# Fitting a nanobody to a halobacterial DMT permease

A surface that mixes greasy and charged side chains poses a chemical problem: a binder must cover the nonpolar groups without depriving their polar neighbours of water or hydrogen bonds. Such a site, largely helical, was offered here by a protein annotated as a multidrug DMT transporter permease from Halobacteria.

Target sequence, possibly a single domain: MTKWLQSGRRRDVCIILAGEGPLNGQALKSRLESHYDSRVEPKSFYGALDTLVDNGHLELRESGIHDEYALTDAGRRMVDEQFAWMRDHIEADDGNTADGTATGDGKDTTDGTDTTDHA

Starting nanobody: QVQLQESGGGLVQAGGSLRLSCAASGRLSSGYIGGWFRQAPGKEREFVAAVYGTLGLTYNADSVKGRFTISRDNAKNTVSLQMNSLKPEDTAVYYCAAIQFPPDSNGFYVYWGQGTQVTVSS

This is the structural model for those sequences.
């Protein structure tokens, strides 16, 4: 997993765009807020978008009334890599590692690169 | 505190179809990733399909591409797996998974269902 996708906000922006197609900034922010069930501070949100555009993972398109953010081929490849990492971790998990704090009716996954995710 | 309940498993003849459903009985944050995994006797658990969002990024294991279709209804908090052209090698216990990426974390949580048996007779 690359370092840039280890920022949960940048990861989740890319995932939303991969799942829903191009969105303007406000629509994307709204989906991210719904995903987190919380407000997302606008300056940090648009800062994350700028970083993703600068790194070549998103492109900003002119689209009539609104500018849209779209996942580039490079951004999509990073989403695919994140998925593959997650899938492989889940298939290999036999209760010895976990990534998170959820206590579903089966296995917890707490293996991860960041143990401070109890926000 | 999320419980997942699978339904739709059973016995079917090769070439037939089944539709599995998975409903959550607790609170998932919006934007969870829905998935299905399966485990046949004597084999390790394997990925079957996952769906991101409501319009559509899906992933399918190569062994089920073209035959299985995953879909998600966020209003009903359900994930479904349409399984067509079933083969005896699809026989397994099928487990629903709900996967969440919490904010400010590079990790994820997985919630599992109890599993539903699918048996495909030749």
């Amino acid at each position: 997993m690359t370092k840039w996708l280890q920022s949960g906000r940048r990861r989740d922006v890319c995932i939303i765009l991969a799942g829903e197609g191009p969105l303007n900034g406000q629509a994307l922010k709204s989906r991210l807020e719904s995903h987190y069930d919380s407000r997302v501070e606008p300056k940090s949100f648009y800062g994350a978008l700028d970083t993703l555009v600068d790194n070549g993972h998103l492109e900003l398109r002119e689209s009539g009334i609104h500018d849209e953010y779209a996942l580039t081929d490079a951004g999509r490849r990073m989403v695919d890599e994140q998925f593959a990492w997650m899938r492989d971790h889940i298939e290999a998990d036999d209760g010895n590692t976990a990534d998170g704090t959820a206590t579903g009716d089966g296995k917890d996954t707490t293996d991860g690169t960041d143990t401070t995710d109890h926000a | 505190q999320v419980q997942l309940q699978e339904s739709g498993g059973g016995l079917v003849q090769a070439g037939g179809s089944l539709r599995l459903s998975c409903a959550a009985s607790g609170r998932l944050s919006s934007g969870y990733i829905g998935g299905w995994f399966r485990q046949a006797p004597g084999k390790e658990r394997e990925f079957v399909a996952a769906v991101y969002g409501t319009l559509g990024l899906t992933y399918n294991a190569d062994s089920v591409k073209g035959r299985f279709t995953i879909s998600r209804d966020n209003a009903k908090n359900t994930v479904s797996l349409q399984m067509n052209s079933l083969k005896p090698e699809d026989t397994a216990v099928y487990y629903c998974a709900a996967i969440q990426f919490p904010p400010d974390s590079n990790g994820f949580y997985v919630y599992w269902g109890q599993g539903t048996q699918v048996t495909v007779s030749s």

All structures and binding outcomes came from computation, and none was measured. Numbering is sequential along each chain rather than by an antibody scheme. Each mutant was made from, and compared with, the best design so far, called the incumbent.

## G56R

G56R appeared to boost predicted binding and was carried forward. This CDR2 position only grazed target G19, as either glycine or arginine. Elsewhere, binder I33 gained packing against target M86, and binder Y59 against target D80, so the benefit may have been indirect.

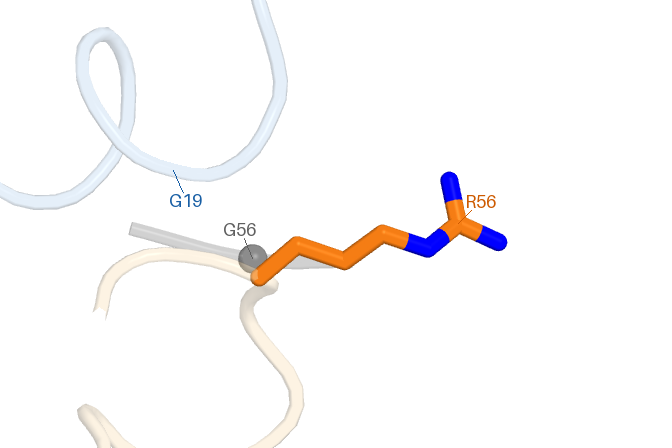
G56R beside target G19, with the old side chain gray, the new one orange and target residues blue. The close-ups each come from a single predicted structure, whose polar contacts are dashed; some don't hold up in repeat predictions, and the text doesn't count them.

## G31S and P103I

Versus the incumbent, the G31S and P103I mutant was predicted to bind about equally well, and was not kept. In a shifted pose, CDR1 serine 31 packed against target H35 and Y36, where glycine had only brushed H35. CDR3 isoleucine 103 lost the proline's contact with Y36. Gain and loss may have cancelled.

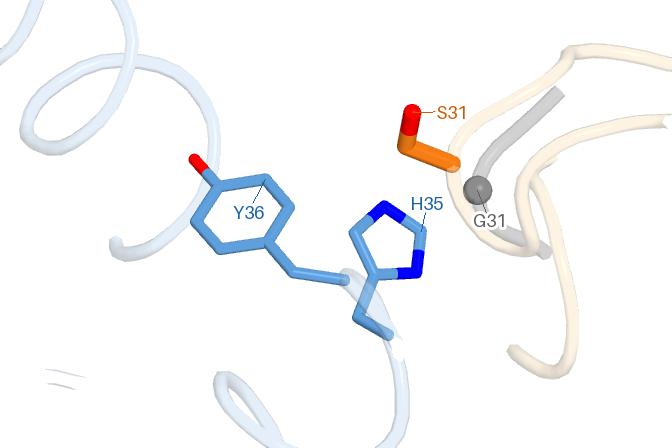
G31S near target H35 and Y36, with the old binder laid onto the new pose.

## Y52R and F108P

Once Y52R and F108P were introduced, the modelled interaction weakened greatly. In CDR2, arginine 52 kept target I15 but traded packing on F83 for a hydrogen bond to Q82. In CDR3, F108 had covered target W85, M86 and I90, whereas proline reached only W85. The pose moved. Losing aromatic cover plausibly hurt, though neither substitution could be blamed alone.

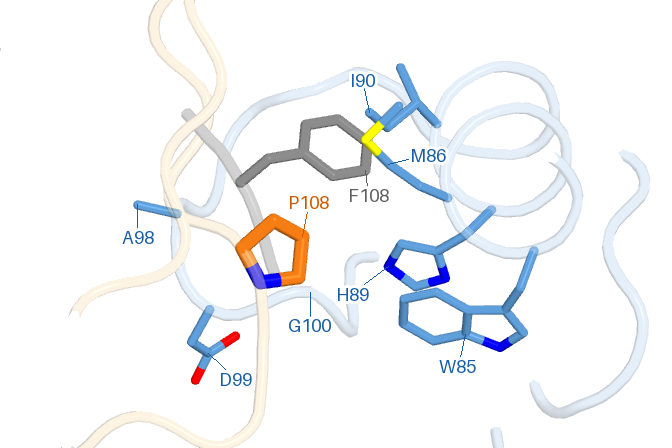
F108P among target residues including W85, M86, H89 and I90.

## Y109I

The Y109I mutant's computed affinity was on par with the incumbent's, which stayed in place. Neither side chain at this CDR3 position held a steady target contact. Binder N106 gained a hydrogen bond to the backbone of target G8, without evident benefit.

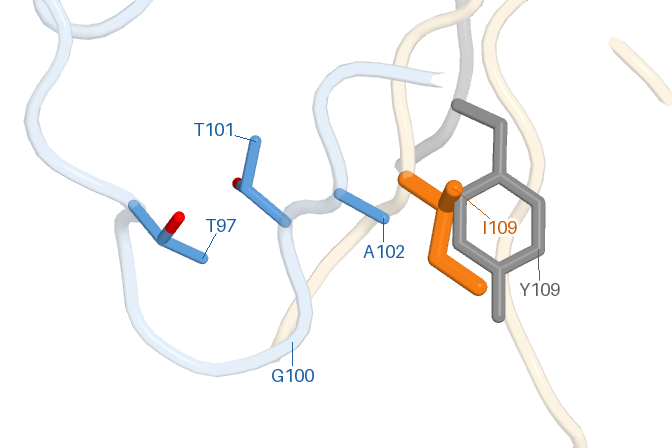
Y109I near target T97, G100, T101 and A102.

## L55S and Y59T

Together, L55S and Y59T appeared to compromise predicted binding severely. In CDR2, L55 had lain against target I15, G19 and E20, but serine retained only G19. Y59 had hydrogen-bonded to target D80 and packed against D80 and F83; threonine, probably too short, did neither. Framework F47 also lost target F83. The pair left the main cause unresolved.

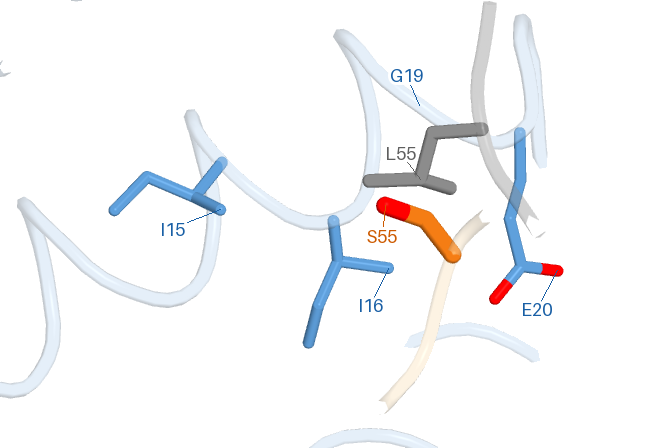
L55S beside target I15, I16, G19 and E20.

## S29V and Y59L

Versus the incumbent, the S29V and Y59L mutant was expected to bind far worse. CDR1 position 29 skimmed target H35 and D37 both before and after. Leucine 59 still met target F83 but, lacking a hydroxyl, could not hydrogen-bond to D80. The pose shifted, and binder F47 and A50 lost F83. Two large declines now shared the removal of Y59, suggesting that it mattered.

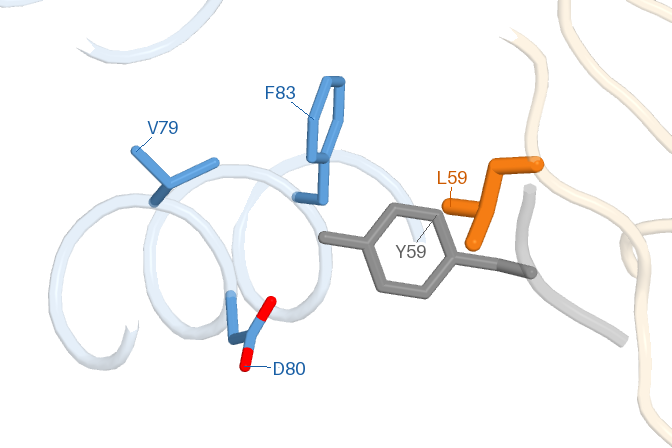
Y59L facing target V79, D80 and F83.

## F108E

With F108E, the predicted interaction weakened drastically. No reliable pose emerged, so the new contacts were unknown. Phenylalanine had rested on target W85, M86 and I90, and a carboxylate there would presumably give up water with no compensating charge. This single substitution supported a need for nonpolar bulk at 108.

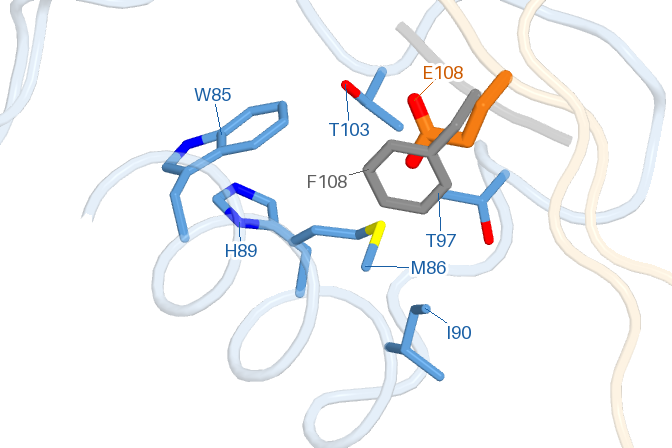
F108E near target W85, M86, H89 and I90, with the mutant laid onto the earlier design's pose.

## F101L

In silico, the F101L mutant's affinity improved, making it the incumbent. In CDR3, phenylalanine had packed against target R11 and M86, while leucine kept only R11. The contacts did not explain the gain, although a smaller side chain may have fitted more easily.

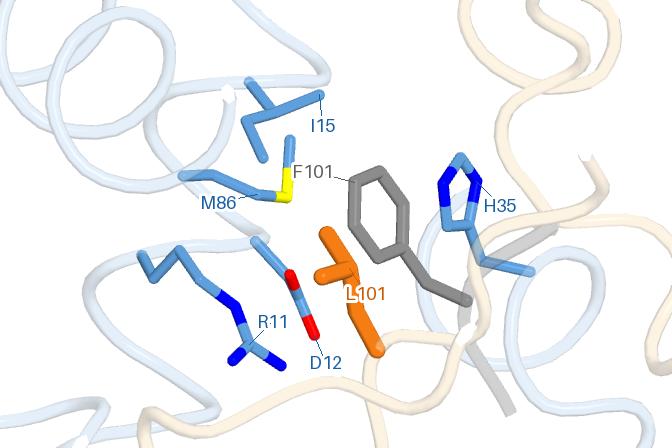
F101L among target R11, D12, I15, H35 and M86.

## V110G and Y111L

V110G with Y111L appeared to compromise modelled binding heavily. In CDR3, V110 had packed against target I90 and shared a backbone hydrogen bond with target T103. Glycine scarcely reached I90 and lost that bond, while leucine 111 gave up a faint touch on target A102. As the pose moved, framework R45 lost its hydrogen bond to the I90 backbone. Uncovering I90 was a plausible cost.

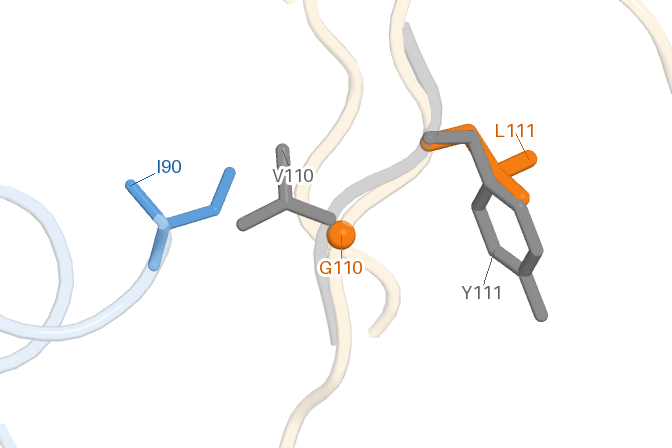
V110G and Y111L with target I90, the old binder laid onto the new pose.

## D104R

Versus the incumbent, D104R was predicted to bind about as well, and was not retained. The CDR3 aspartate had only grazed target L5, and arginine sat near target R9. Like charges repel, but water may have screened this pair.

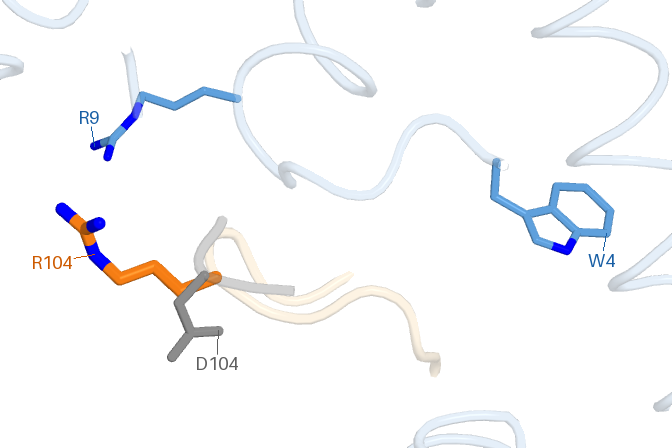
D104R near target W4 and R9.

## L101A and N106S

Once L101A and N106S were introduced, the computed interaction persisted essentially unaltered, and so did the incumbent. In a shifted pose, alanine 101 replaced packing on target R11 with a backbone hydrogen bond to it. Position 106, also in CDR3, moved from target T113 to Q6. Bulk at 101 seemed dispensable, at least in this combination.

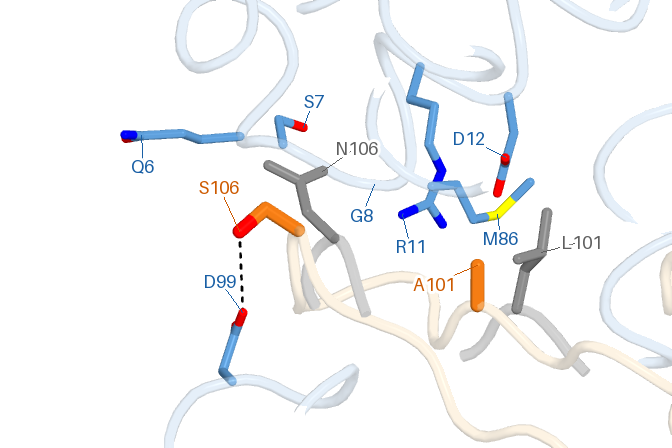
L101A and N106S near target residues including Q6, G8, R11 and M86.

## L55H and S105G

The computed affinity of the L55H and S105G mutant improved over the incumbent's, and both substitutions were kept. L55 had packed against target I15, I16 and E20, yet histidine made no steady contact. In CDR3, glycine 105 lost the serine's backbone hydrogen bond to target R11 and only brushed Q6, G8 and R11. These losses did not explain the gain, and neither substitution could claim it alone. Packing at 55 now looked optional, pointing further to Y59T in the earlier L55S pair.

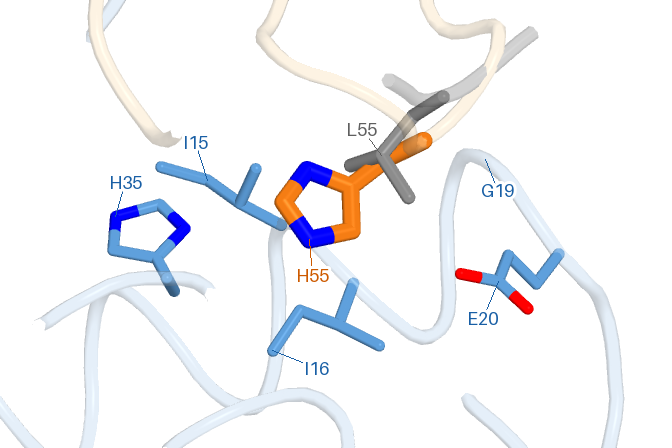
L55H near target I15, I16, G19, E20 and H35.

## Y111L

Y111L alone appeared to be neutral for predicted binding and was not adopted. The tyrosine's packing against target A102 vanished, the pose shifted, and binder L101 picked up target M86. This tolerance implicated V110G in the earlier paired decline, though the incumbent had since changed.

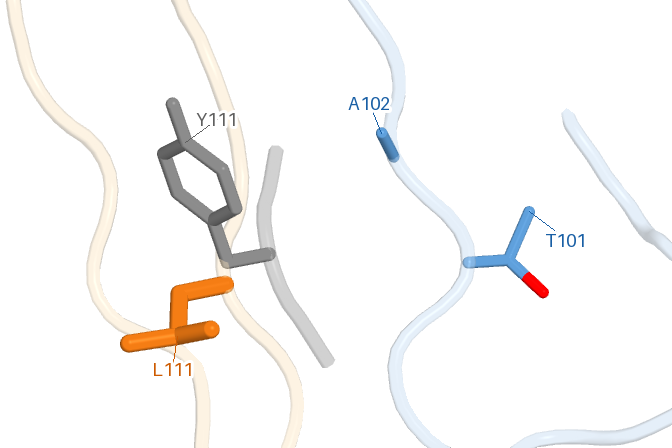
Y111L beside target T101 and A102.

## P102L

Versus the incumbent, P102L was expected to bind equally well, and was set aside. This CDR3 position kept its backbone hydrogen bond to target R11, which needs no particular side chain. In the altered pose, binder P103 lost target Y36, while P103 and N106 gained backbone hydrogen bonds to target G8 and L5, respectively, perhaps an even exchange.

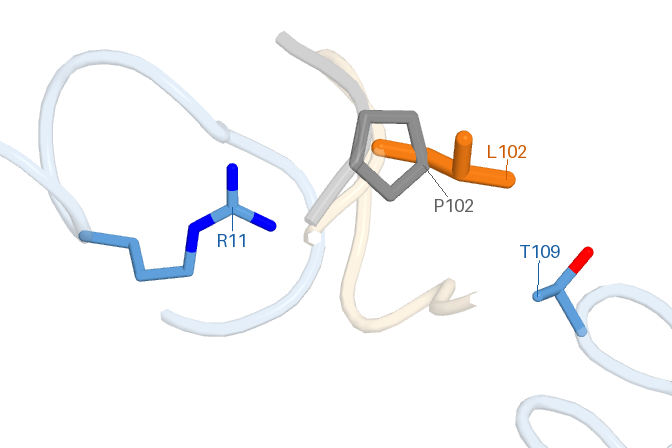
P102L near target R11 and T109.

## Y59N and Y111H

With Y59N and Y111H, the modelled interaction weakened sharply. Asparagine 59 touched target F83 but lost D80, and histidine 111 lost target A102. The pose changed, and binder I33 and I99 left target M86 as L101 reached it. Since position 111 had tolerated leucine, Y59N was the likelier cause.

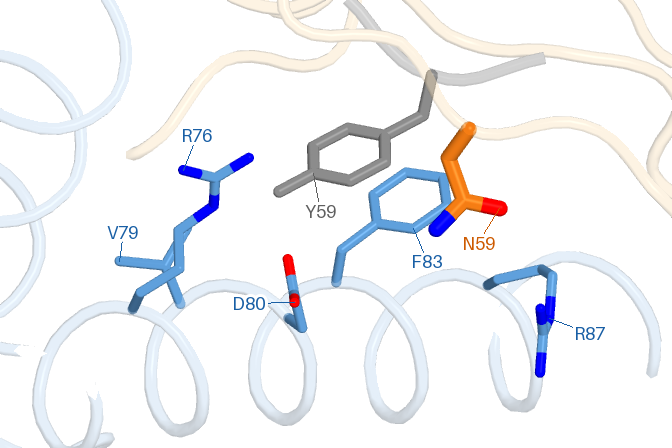
Y59N facing target R76, V79, D80, F83 and R87.

## The resulting design

The overall best carried L55H, G56R, F101L and S105G. It had a confidently modelled interface and was predicted to bind far better than the starting nanobody.

Final sequence: QVQLQESGGGLVQAGGSLRLSCAASGRLSSGYIGGWFRQAPGKEREFVAAVYGTHRLTYNADSVKGRFTISRDNAKNTVSLQMNSLKPEDTAVYYCAAIQLPPDGNGFYVYWGQGTQVTVSS

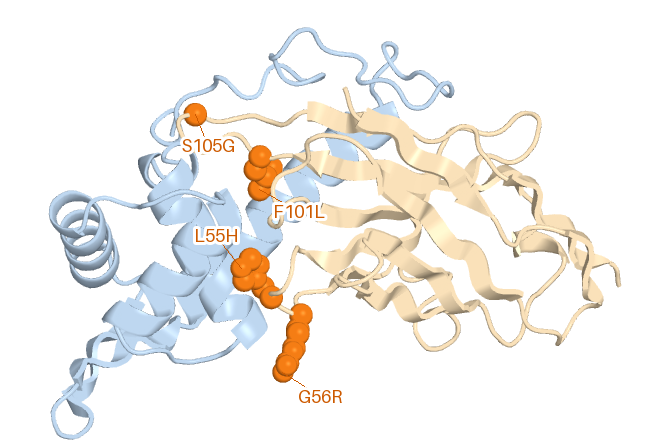
The final complex, with the target pale blue, the binder pale orange and side chains that differ from the start as orange spheres.

## What this target wants

The predictions favored nonpolar cover over the helical face bearing target F83, W85, M86 and I90. The clearest case was a large hydrophobic side chain at binder 108, here phenylalanine. Valine at 110, against target I90, probably mattered too. So did tyrosine at 59, whose ring met target F83 while its hydroxyl could reach D80, although it was only ever replaced alongside another substitution. Binder F37, F47, Y52, I99 and W112 added nonpolar contacts, but were not tested individually.

Near target R11, the predictions preferred leucine to phenylalanine at binder 101, and positions 102, 104, 109 and 111 each tolerated a single replacement. They argued against a negative charge at 108 and, less directly, against shortening 59 or stripping the side chain from 110.